# Fitting a helical minibinder to an EthD family reductase

A binder that settles against a protein surface has to displace water, and every polar group it buries needs a new partner. The site on this EthD family reductase from Pseudomonadota posed that problem in mixed form, with hydrocarbon and methionine side chains lying among charged groups and exposed backbone.

Target sequence: MTEYGRNGEVIMFVTYQGNADSRFDRTYYVERHVPMLRRLFGPLGMTSAQAFFPPVTETGTIAICECRYQDEDALKACFTSAGMPGLAADVGNFTDIMPVQVRANRV

Starting binder, 78 residues: MEKTADEFMEEQFKKIKHPRFAKVLKEHYSKISDEDKSIVYQVYGAYERALKKGLSDKELEKVVDKIIEKFEKYIKNR

In silico complex, binder last:
Amino acid sequence: MTEYGRNGEVIMFVTYQGNADSRFDRTYYVERHVPMLRRLFGPLGMTSAQAFFPPVTETGTIAICECRYQDEDALKACFTSAGMPGLAADVGNFTDIMPVQVRANRV
Amino acid sequence: MEKTADEFMEEQFKKIKHPRFAKVLKEHYSKISDEDKSIVYQVYGAYERALKKGLSDKELEKVVDKIIEKFEKYIKNR
């Protein structure tokens, strides 16, 4: 019925909701976590991972990673891989926030 | 050959000394999509980090209670 999501690119936004006082080690995220993500998921079909730090005055999104996967099979391969538990557990090394994953389709 | 995420986590669940925490994770893990299992991995990581801090049993229990509360709220909202 739907024509989206069959063989197309899958985009996953990994978002962190917090405020200006939330513990979020930006240096660790950019220099350690995102490279780990690329290293583990790149060979499995994640085509890009890009980090963004929105401006935060009070409460809101303090970090985003836009992760693109070549297709659904690649996304599944990454999330079922042996590296996934360690990657997800690494989040505590830079923040206390539990990220929210938002899947999106290209329009 | 590396283990799958599921095989890795099955081994970790056997090592959890906290009965209620283990029950909560095992119960949700079998019902959660592969995309959403990352929440379980993060909660387990927080538990592992708490163990490494050398907390007393009482202090560890308080930390685990907070972890479970936060985890259950996330699961409920998904």

All the structures and binding effects described here were predicted by computation, and none was measured.

The binder's third helix lay against the target's helical residues from Phe79 to Gly92 and reached the strand bearing Gln101 and Arg103. Its first helix met target Thr80 and Pro85, and its fourth met the loop around target Met98. Each step altered the current lead, the best design up to that point, and was judged against it.

## Step 1: Positions 3 and 70

The first step changed binder lysine 3 to leucine and lysine 70 to phenylalanine. Lys3 had made a backbone-to-backbone hydrogen bond with target Ala82, while Lys70 had bonded to the backbone of target Asp96 and rested on Met98.

The variant underperformed in silico and was dropped. Leu3 only grazed Ala82, and Phe70 only grazed Met98. Losing the hydrogen bonds without gaining packing probably hurt, though the two changes could not be judged separately.

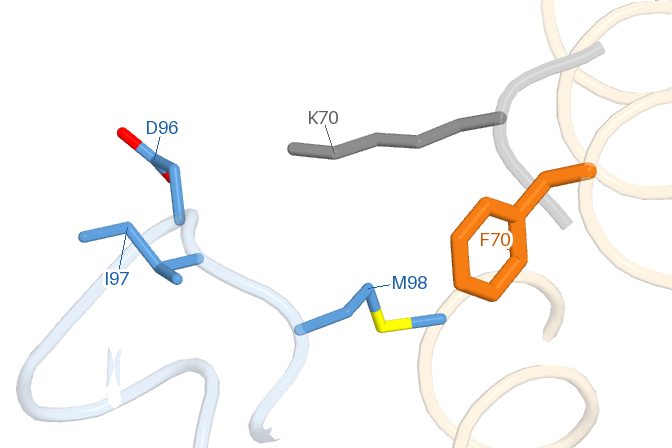
Lysine 70 to phenylalanine, with the old side chain in gray, the new one in orange and target Asp96, Ile97 and Met98 in blue. Each close-up shows one of several predicted models, with close polar atoms joined by dashes; the description keeps to bonds found in a majority of the models.

## Step 2: Position 34

Binder Asp34, in the third helix, lay against target Thr80. The change was aspartate 34 to leucine.

Computed binding went up, and this design became the current lead. Leu34 touched target Lys76 and Phe79 as well as Thr80, plausibly because leucine suits an aromatic ring and the hydrocarbon stem of a lysine. Elsewhere, binder Gln42 reached target Val91, and binder Tyr74 bonded to the backbone of target Pro99.

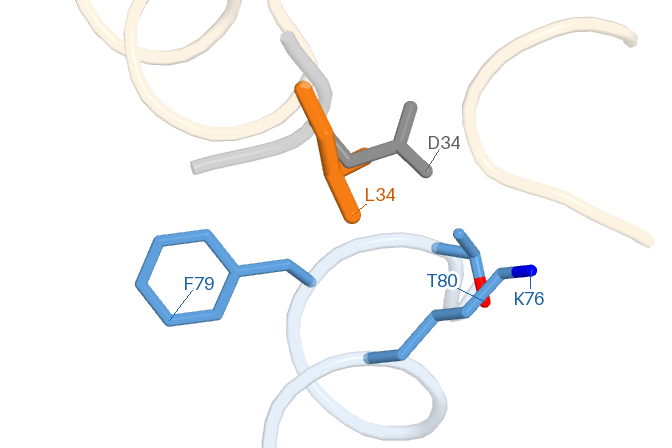
Aspartate 34 to leucine, beside target Lys76, Phe79 and Thr80.

## Step 3: Positions 41 and 49

Two third-helix changes came together, tyrosine 41 to tryptophan and arginine 49 to alanine. Tyr41 had covered target Met84, Pro85 and Ala88. Arg49 had lain on target Gly92 and hydrogen-bonded to the backbone of Ala89.

Predicted affinity decreased sharply, and the pair was rejected. No reliable bound arrangement emerged, so the new contacts were unknown. The larger ring may have fitted poorly, the arginine's bond may have been missed, or both.

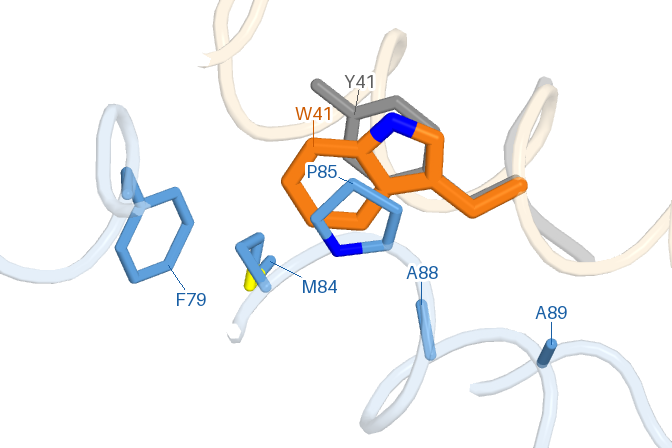
Tyrosine 41 to tryptophan, laid onto the earlier design's pose near target Met84, Pro85 and Ala88.

## Step 4: Positions 35 and 49

This step changed binder glutamate 35 to arginine and arginine 49 to methionine. Glu35 had touched target Phe79 and formed a salt bridge with Arg103, while Arg49 held the backbone of target Ala89.

The design underperformed badly in silico and was discarded. Arg35 merely brushed target Gln101, and Met49 stayed on Gly92 without the hydrogen bond. The contacts that binder Gln42 and Tyr74 had gained in step 2 also disappeared. A positive charge near target Arg103 was a likely liability, but the loss at position 49 may have contributed too.

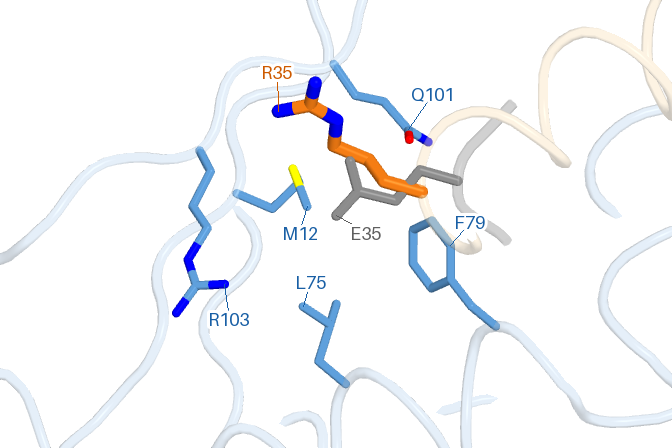
Glutamate 35 to arginine, near target Phe79, Gln101 and Arg103.

## Step 5: Position 41

A single change, tyrosine 41 to asparagine, replaced the binder's ring over target Met84, Pro85 and Ala88.

Computed binding went down steeply, so the tyrosine stayed. Asn41 kept Pro85 and Ala88 but lost Met84. Binder Ser38 picked up that methionine and binder Ile39 reached target Pro99, without making up the loss. A short polar amide was probably a poor cover for this nonpolar patch.

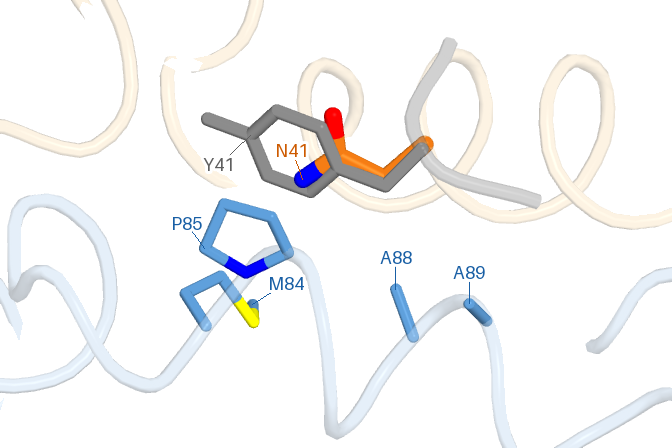
Tyrosine 41 to asparagine, facing target Met84, Pro85, Ala88 and Ala89.

## Step 6: Position 2

Binder Glu2, in the opening loop, made only a glancing contact with target Ala82. The change was glutamate 2 to glutamine.

Predicted affinity was essentially unchanged, and the current lead stood. Gln2 had no lasting contact with the target, which suggested that this charge lay too far out to matter.

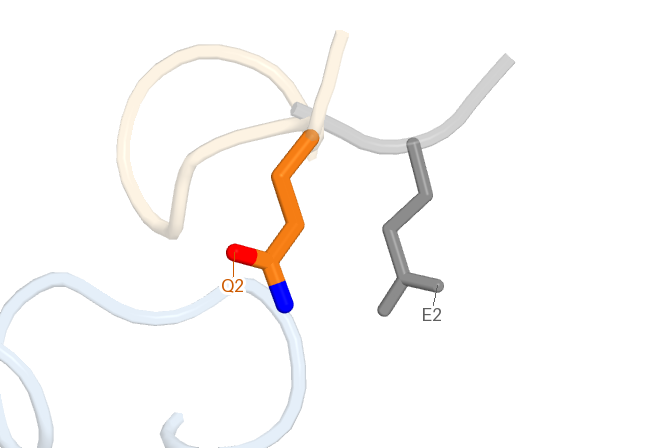
Glutamate 2 to glutamine, with the old binder laid onto the new pose and no target residue close enough to draw.

## Step 7: Position 41

Next came tyrosine 41 to leucine, again at the binder residue lying on target Met84, Pro85 and Ala88.

This variant underperformed the current lead in silico and was set aside. Leu41 touched the same target residues, and binder Ser38 and Ile39 gained contacts as in step 5. However, binder Met9 left target Pro85, and binder Tyr74 left target Met98. Leucine cost less than asparagine had, suggesting that nonpolar character helped but did not replace the broad face of the tyrosine ring.

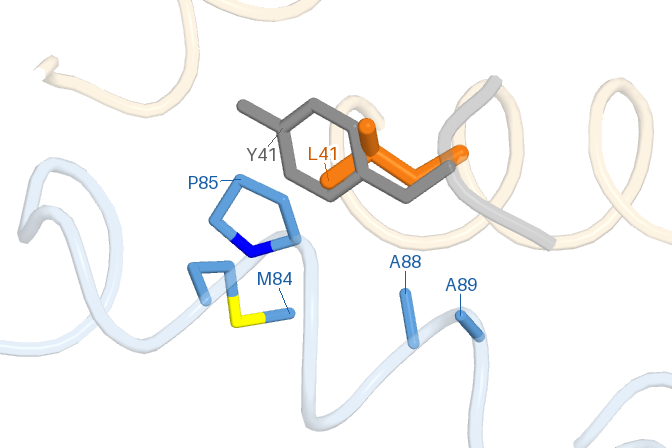
Tyrosine 41 to leucine, against target Met84, Pro85, Ala88 and Ala89.

## Step 8: Positions 38 and 42

Serine 38 to valine and glutamine 42 to isoleucine altered neighboring turns of the binder's third helix. Ser38 had only skimmed target Met84, Ala88 and Gln101, while Gln42 had rested on Ala88, Val91 and Pro99.

Predicted affinity increased greatly, and the variant became the current lead, with Leu34 retained. Val38 packed against target Phe79 and Met84. Ile42 kept the glutamine's partners and added Met98. Burying branched hydrocarbon in place of polar groups on this nonpolar surface was the likely reason, although the credit belonged to the pair.

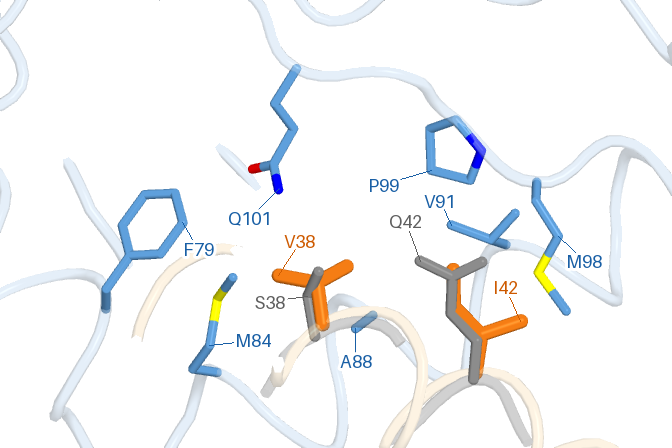
Serine 38 to valine and glutamine 42 to isoleucine, among target Phe79, Met84, Ala88, Val91, Met98 and Pro99.

## Step 9: Positions 41 and 43

Here the changes were tyrosine 41 to arginine and valine 43 to glutamate. Binder Tyr41 still covered target Met84, Pro85 and Ala88, whereas Val43 scarcely reached Met98.

Computed binding went far down, and neither change was kept. Arg41 bonded to the backbone of target Phe79 and touched Met84 and Ala88, but left Pro85. Glu43 lay on Met98. Binder Leu34 lost target Thr80, and binder Arg49 lost its bond to target Ala89. The new hydrogen bond probably could not repay the cost of placing charges against nonpolar side chains.

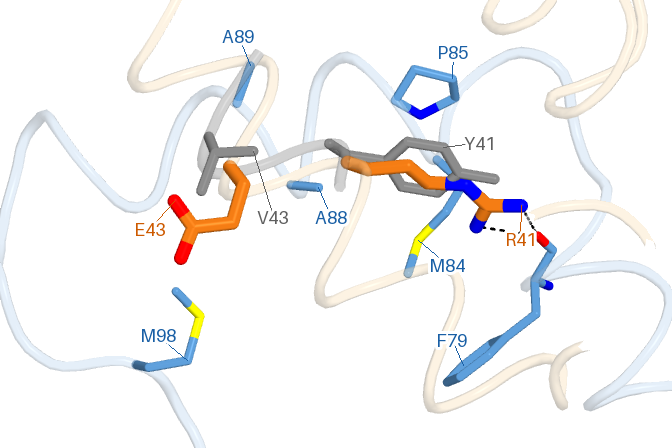
Tyrosine 41 to arginine and valine 43 to glutamate, near target Phe79, Met84, Pro85, Ala88 and Met98.

## Step 10: Position 8

In the binder's first helix, Phe8 leaned on target Pro85. The change was phenylalanine 8 to glutamate.

Computed binding held about level, and the phenylalanine remained. Glu8 also touched Pro85. The position may have been exposed enough for glutamate's methylene groups to meet the proline while its charge stayed in water.

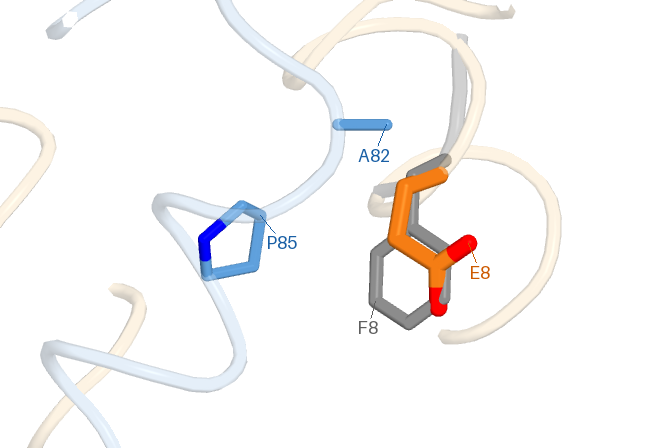
Phenylalanine 8 to glutamate, beside target Ala82 and Pro85.

## Step 11: Positions 8 and 74

Phenylalanine 8 to glutamate was now combined with tyrosine 74 to phenylalanine. Binder Phe8 had touched target Pro85, and Tyr74, in the fourth helix, had rested on target Met98.

The pair performed much like the current lead in silico and was not adopted. Both contacts survived. Since the change at position 8 had been neutral alone, the hydroxyl of Tyr74 appeared dispensable in this design.

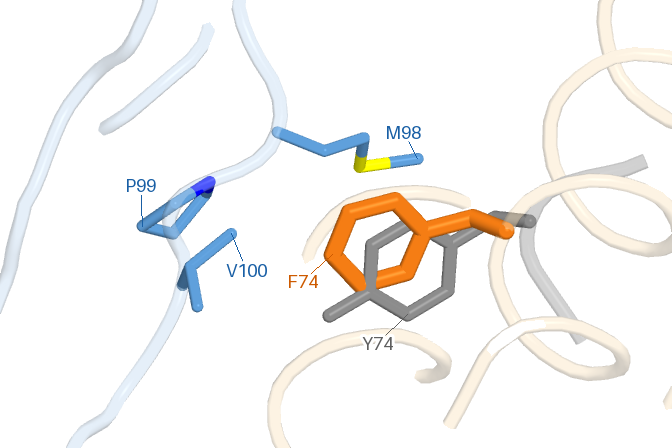
Tyrosine 74 to phenylalanine, next to target Met98, Pro99 and Val100.

## Step 12: Position 5

Alanine 5 to glycine removed a methyl group from the binder's first helix. Ala5 had packed against target Thr80 and Pro85 and made a backbone-to-backbone hydrogen bond with Thr80.

Predicted affinity decreased, so alanine was retained. Gly5 preserved the hydrogen bond but not the packing, and binder Met9 also came away from Pro85. The methyl group probably filled a small space, and glycine's flexibility may have loosened the helix as well.

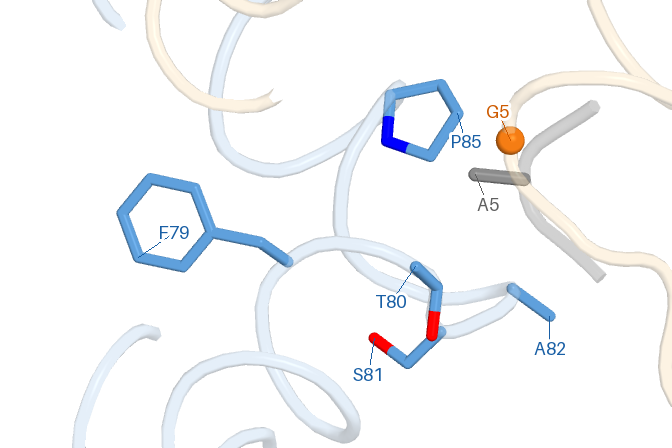
Alanine 5 to glycine, near target Thr80, Ala82 and Pro85.

## Step 13: Positions 39 and 78

This step paired isoleucine 39 to leucine with arginine 78 to glutamine. Binder Ile39 had lain on target Met98, while the terminal Arg78 had no stable partner on the target.

Predicted affinity hardly moved, leaving the current lead in place. Leu39 still met Met98, and Gln78 remained free of the target. Either isomer seemed able to supply the nonpolar contact at position 39.

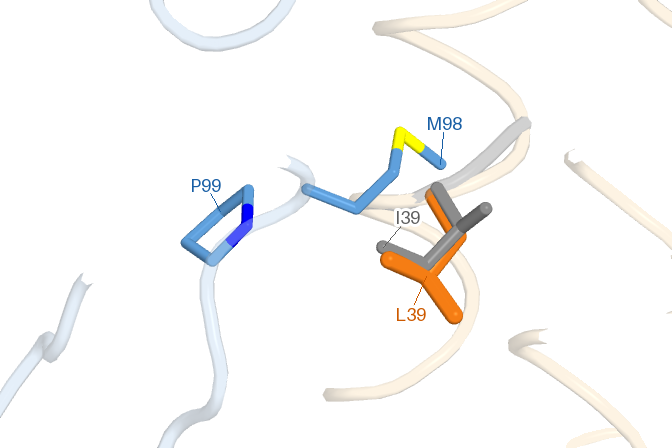
Isoleucine 39 to leucine, beside target Met98 and Pro99.

## Step 14: Position 34

Leucine 34 to aspartate restored the binder's starting residue. Leu34 had been touching target Lys76, Phe79 and Thr80.

Computed binding stayed about the same, and the current lead kept its leucine. Asp34 touched only Thr80, so the contacts did not explain the tie. Perhaps Val38, which now also covered Phe79, had made the leucine less important. A change that helped in one design need not matter equally in a later one.

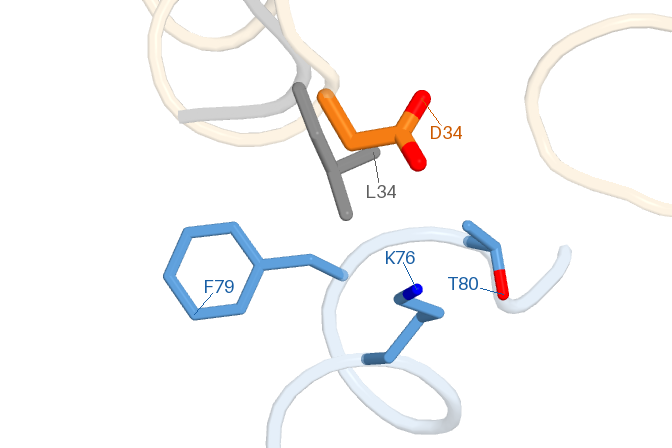
Leucine 34 to aspartate, beside target Lys76, Phe79 and Thr80.

## Step 15: Positions 34 and 42

Two binder residues were exchanged for their isomers, leucine 34 to isoleucine and isoleucine 42 to leucine. Leu34 had met target Lys76, Phe79 and Thr80, and Ile42 had met Ala88, Val91, Met98 and Pro99.

The result underperformed in silico and was not carried forward. Ile34 kept the same partners, but Leu42 no longer reached Met98. This hinted that branching mattered at position 42, although neither change was tested alone.

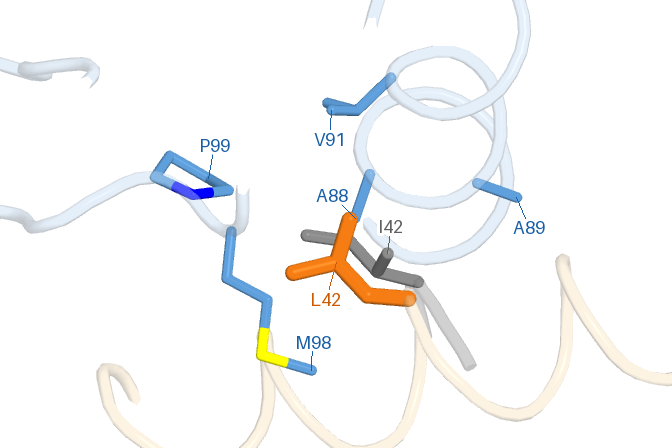
Isoleucine 42 to leucine, among target Ala88, Val91, Met98 and Pro99.

## Step 16: Positions 39 and 41

Isoleucine 39 to serine accompanied tyrosine 41 to leucine. Binder Ile39 had rested on target Met98, and Tyr41 on Met84, Pro85 and Ala88.

There was a large decrease in predicted affinity, and the variant was rejected. Leu41 kept the tyrosine's partners, but Ser39 hardly reached Met98. Binder Met9 lost target Pro85, and binder Leu34 lost target Thr80. The drop exceeded that for Leu41 alone in step 7, so the serine may have added to it, though the designs being altered also differed.

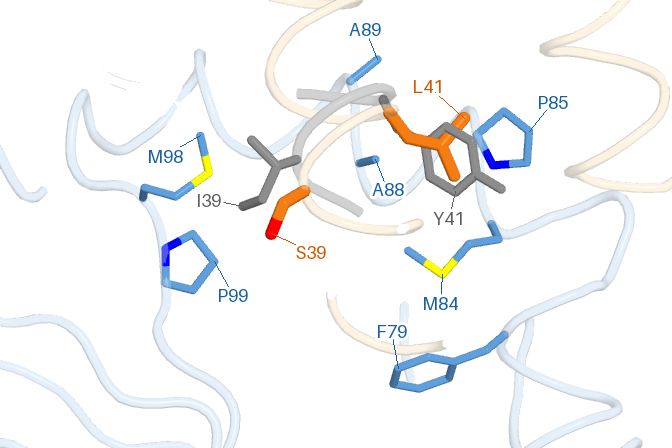
Tyrosine 41 to leucine and isoleucine 39 to serine, near target Met84, Pro85, Ala88 and Met98.

## Step 17: Positions 34 and 42

Leucine 34 to isoleucine was paired with isoleucine 42 to glutamate. Binder Leu34 had lain on target Lys76, Phe79 and Thr80, and Ile42 on Ala88, Val91, Met98 and Pro99.

Computed binding went down heavily, and the current lead was unchanged. Ile34 again preserved its contacts, while Glu42 lost Val91 and Met98. Step 15 had shared Ile34 and fallen less, which pointed to glutamate as the extra cost, probably because its charge had no partner in this nonpolar setting.

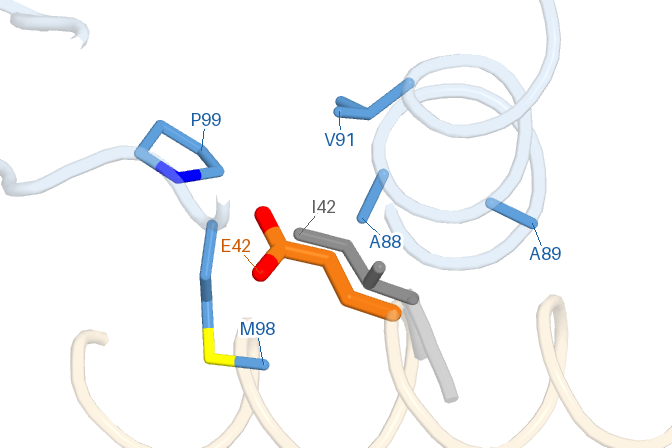
Isoleucine 42 to glutamate, among target Ala88, Val91, Met98 and Pro99.

## The resulting design

The best design was the one from step 8, carrying aspartate 34 to leucine, serine 38 to valine and glutamine 42 to isoleucine. It far outperformed the starting binder in silico, and its interface was predicted with confidence.

Final binder: MEKTADEFMEEQFKKIKHPRFAKVLKEHYSKISLEDKVIVYIVYGAYERALKKGLSDKELEKVVDKIIEKFEKYIKNR

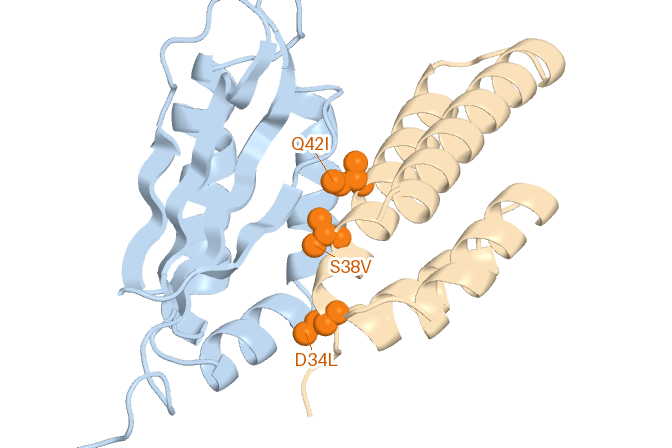
The whole final complex, with the target in pale blue, the binder in pale orange and the side chains that differ from the start as orange spheres.

## What this target wants from a binder

The predictions favored a nonpolar face on the binder's third helix. Val38 and Ile42 together covered target Phe79, Met84, Ala88, Val91, Met98 and Pro99. Binder Tyr41 was preferred over target Met84, Pro85 and Ala88, and every variant that replaced it fared worse. Position 39 accepted isoleucine or leucine against target Met98, while leucine at position 34 helped early but later seemed optional.

Around this core, the favored designs kept binder Ala5 snug against target Thr80 and Pro85. They also kept binder Glu35 paired with target Arg103, and binder Arg49 and Lys70 bonded to the target backbone at Ala89 and Asp96, though these three were only replaced alongside other changes. Binder positions 2, 8 and 78 tolerated the changes tried, as did the loss of the Tyr74 hydroxyl.

The predictions argued against polar or charged side chains at binder positions 41 and 42, and against glycine at position 5. More tentatively, they disfavored serine at position 39, a positive charge facing target Arg103, and trading the hydrogen bonds at the rim for nonpolar side chains.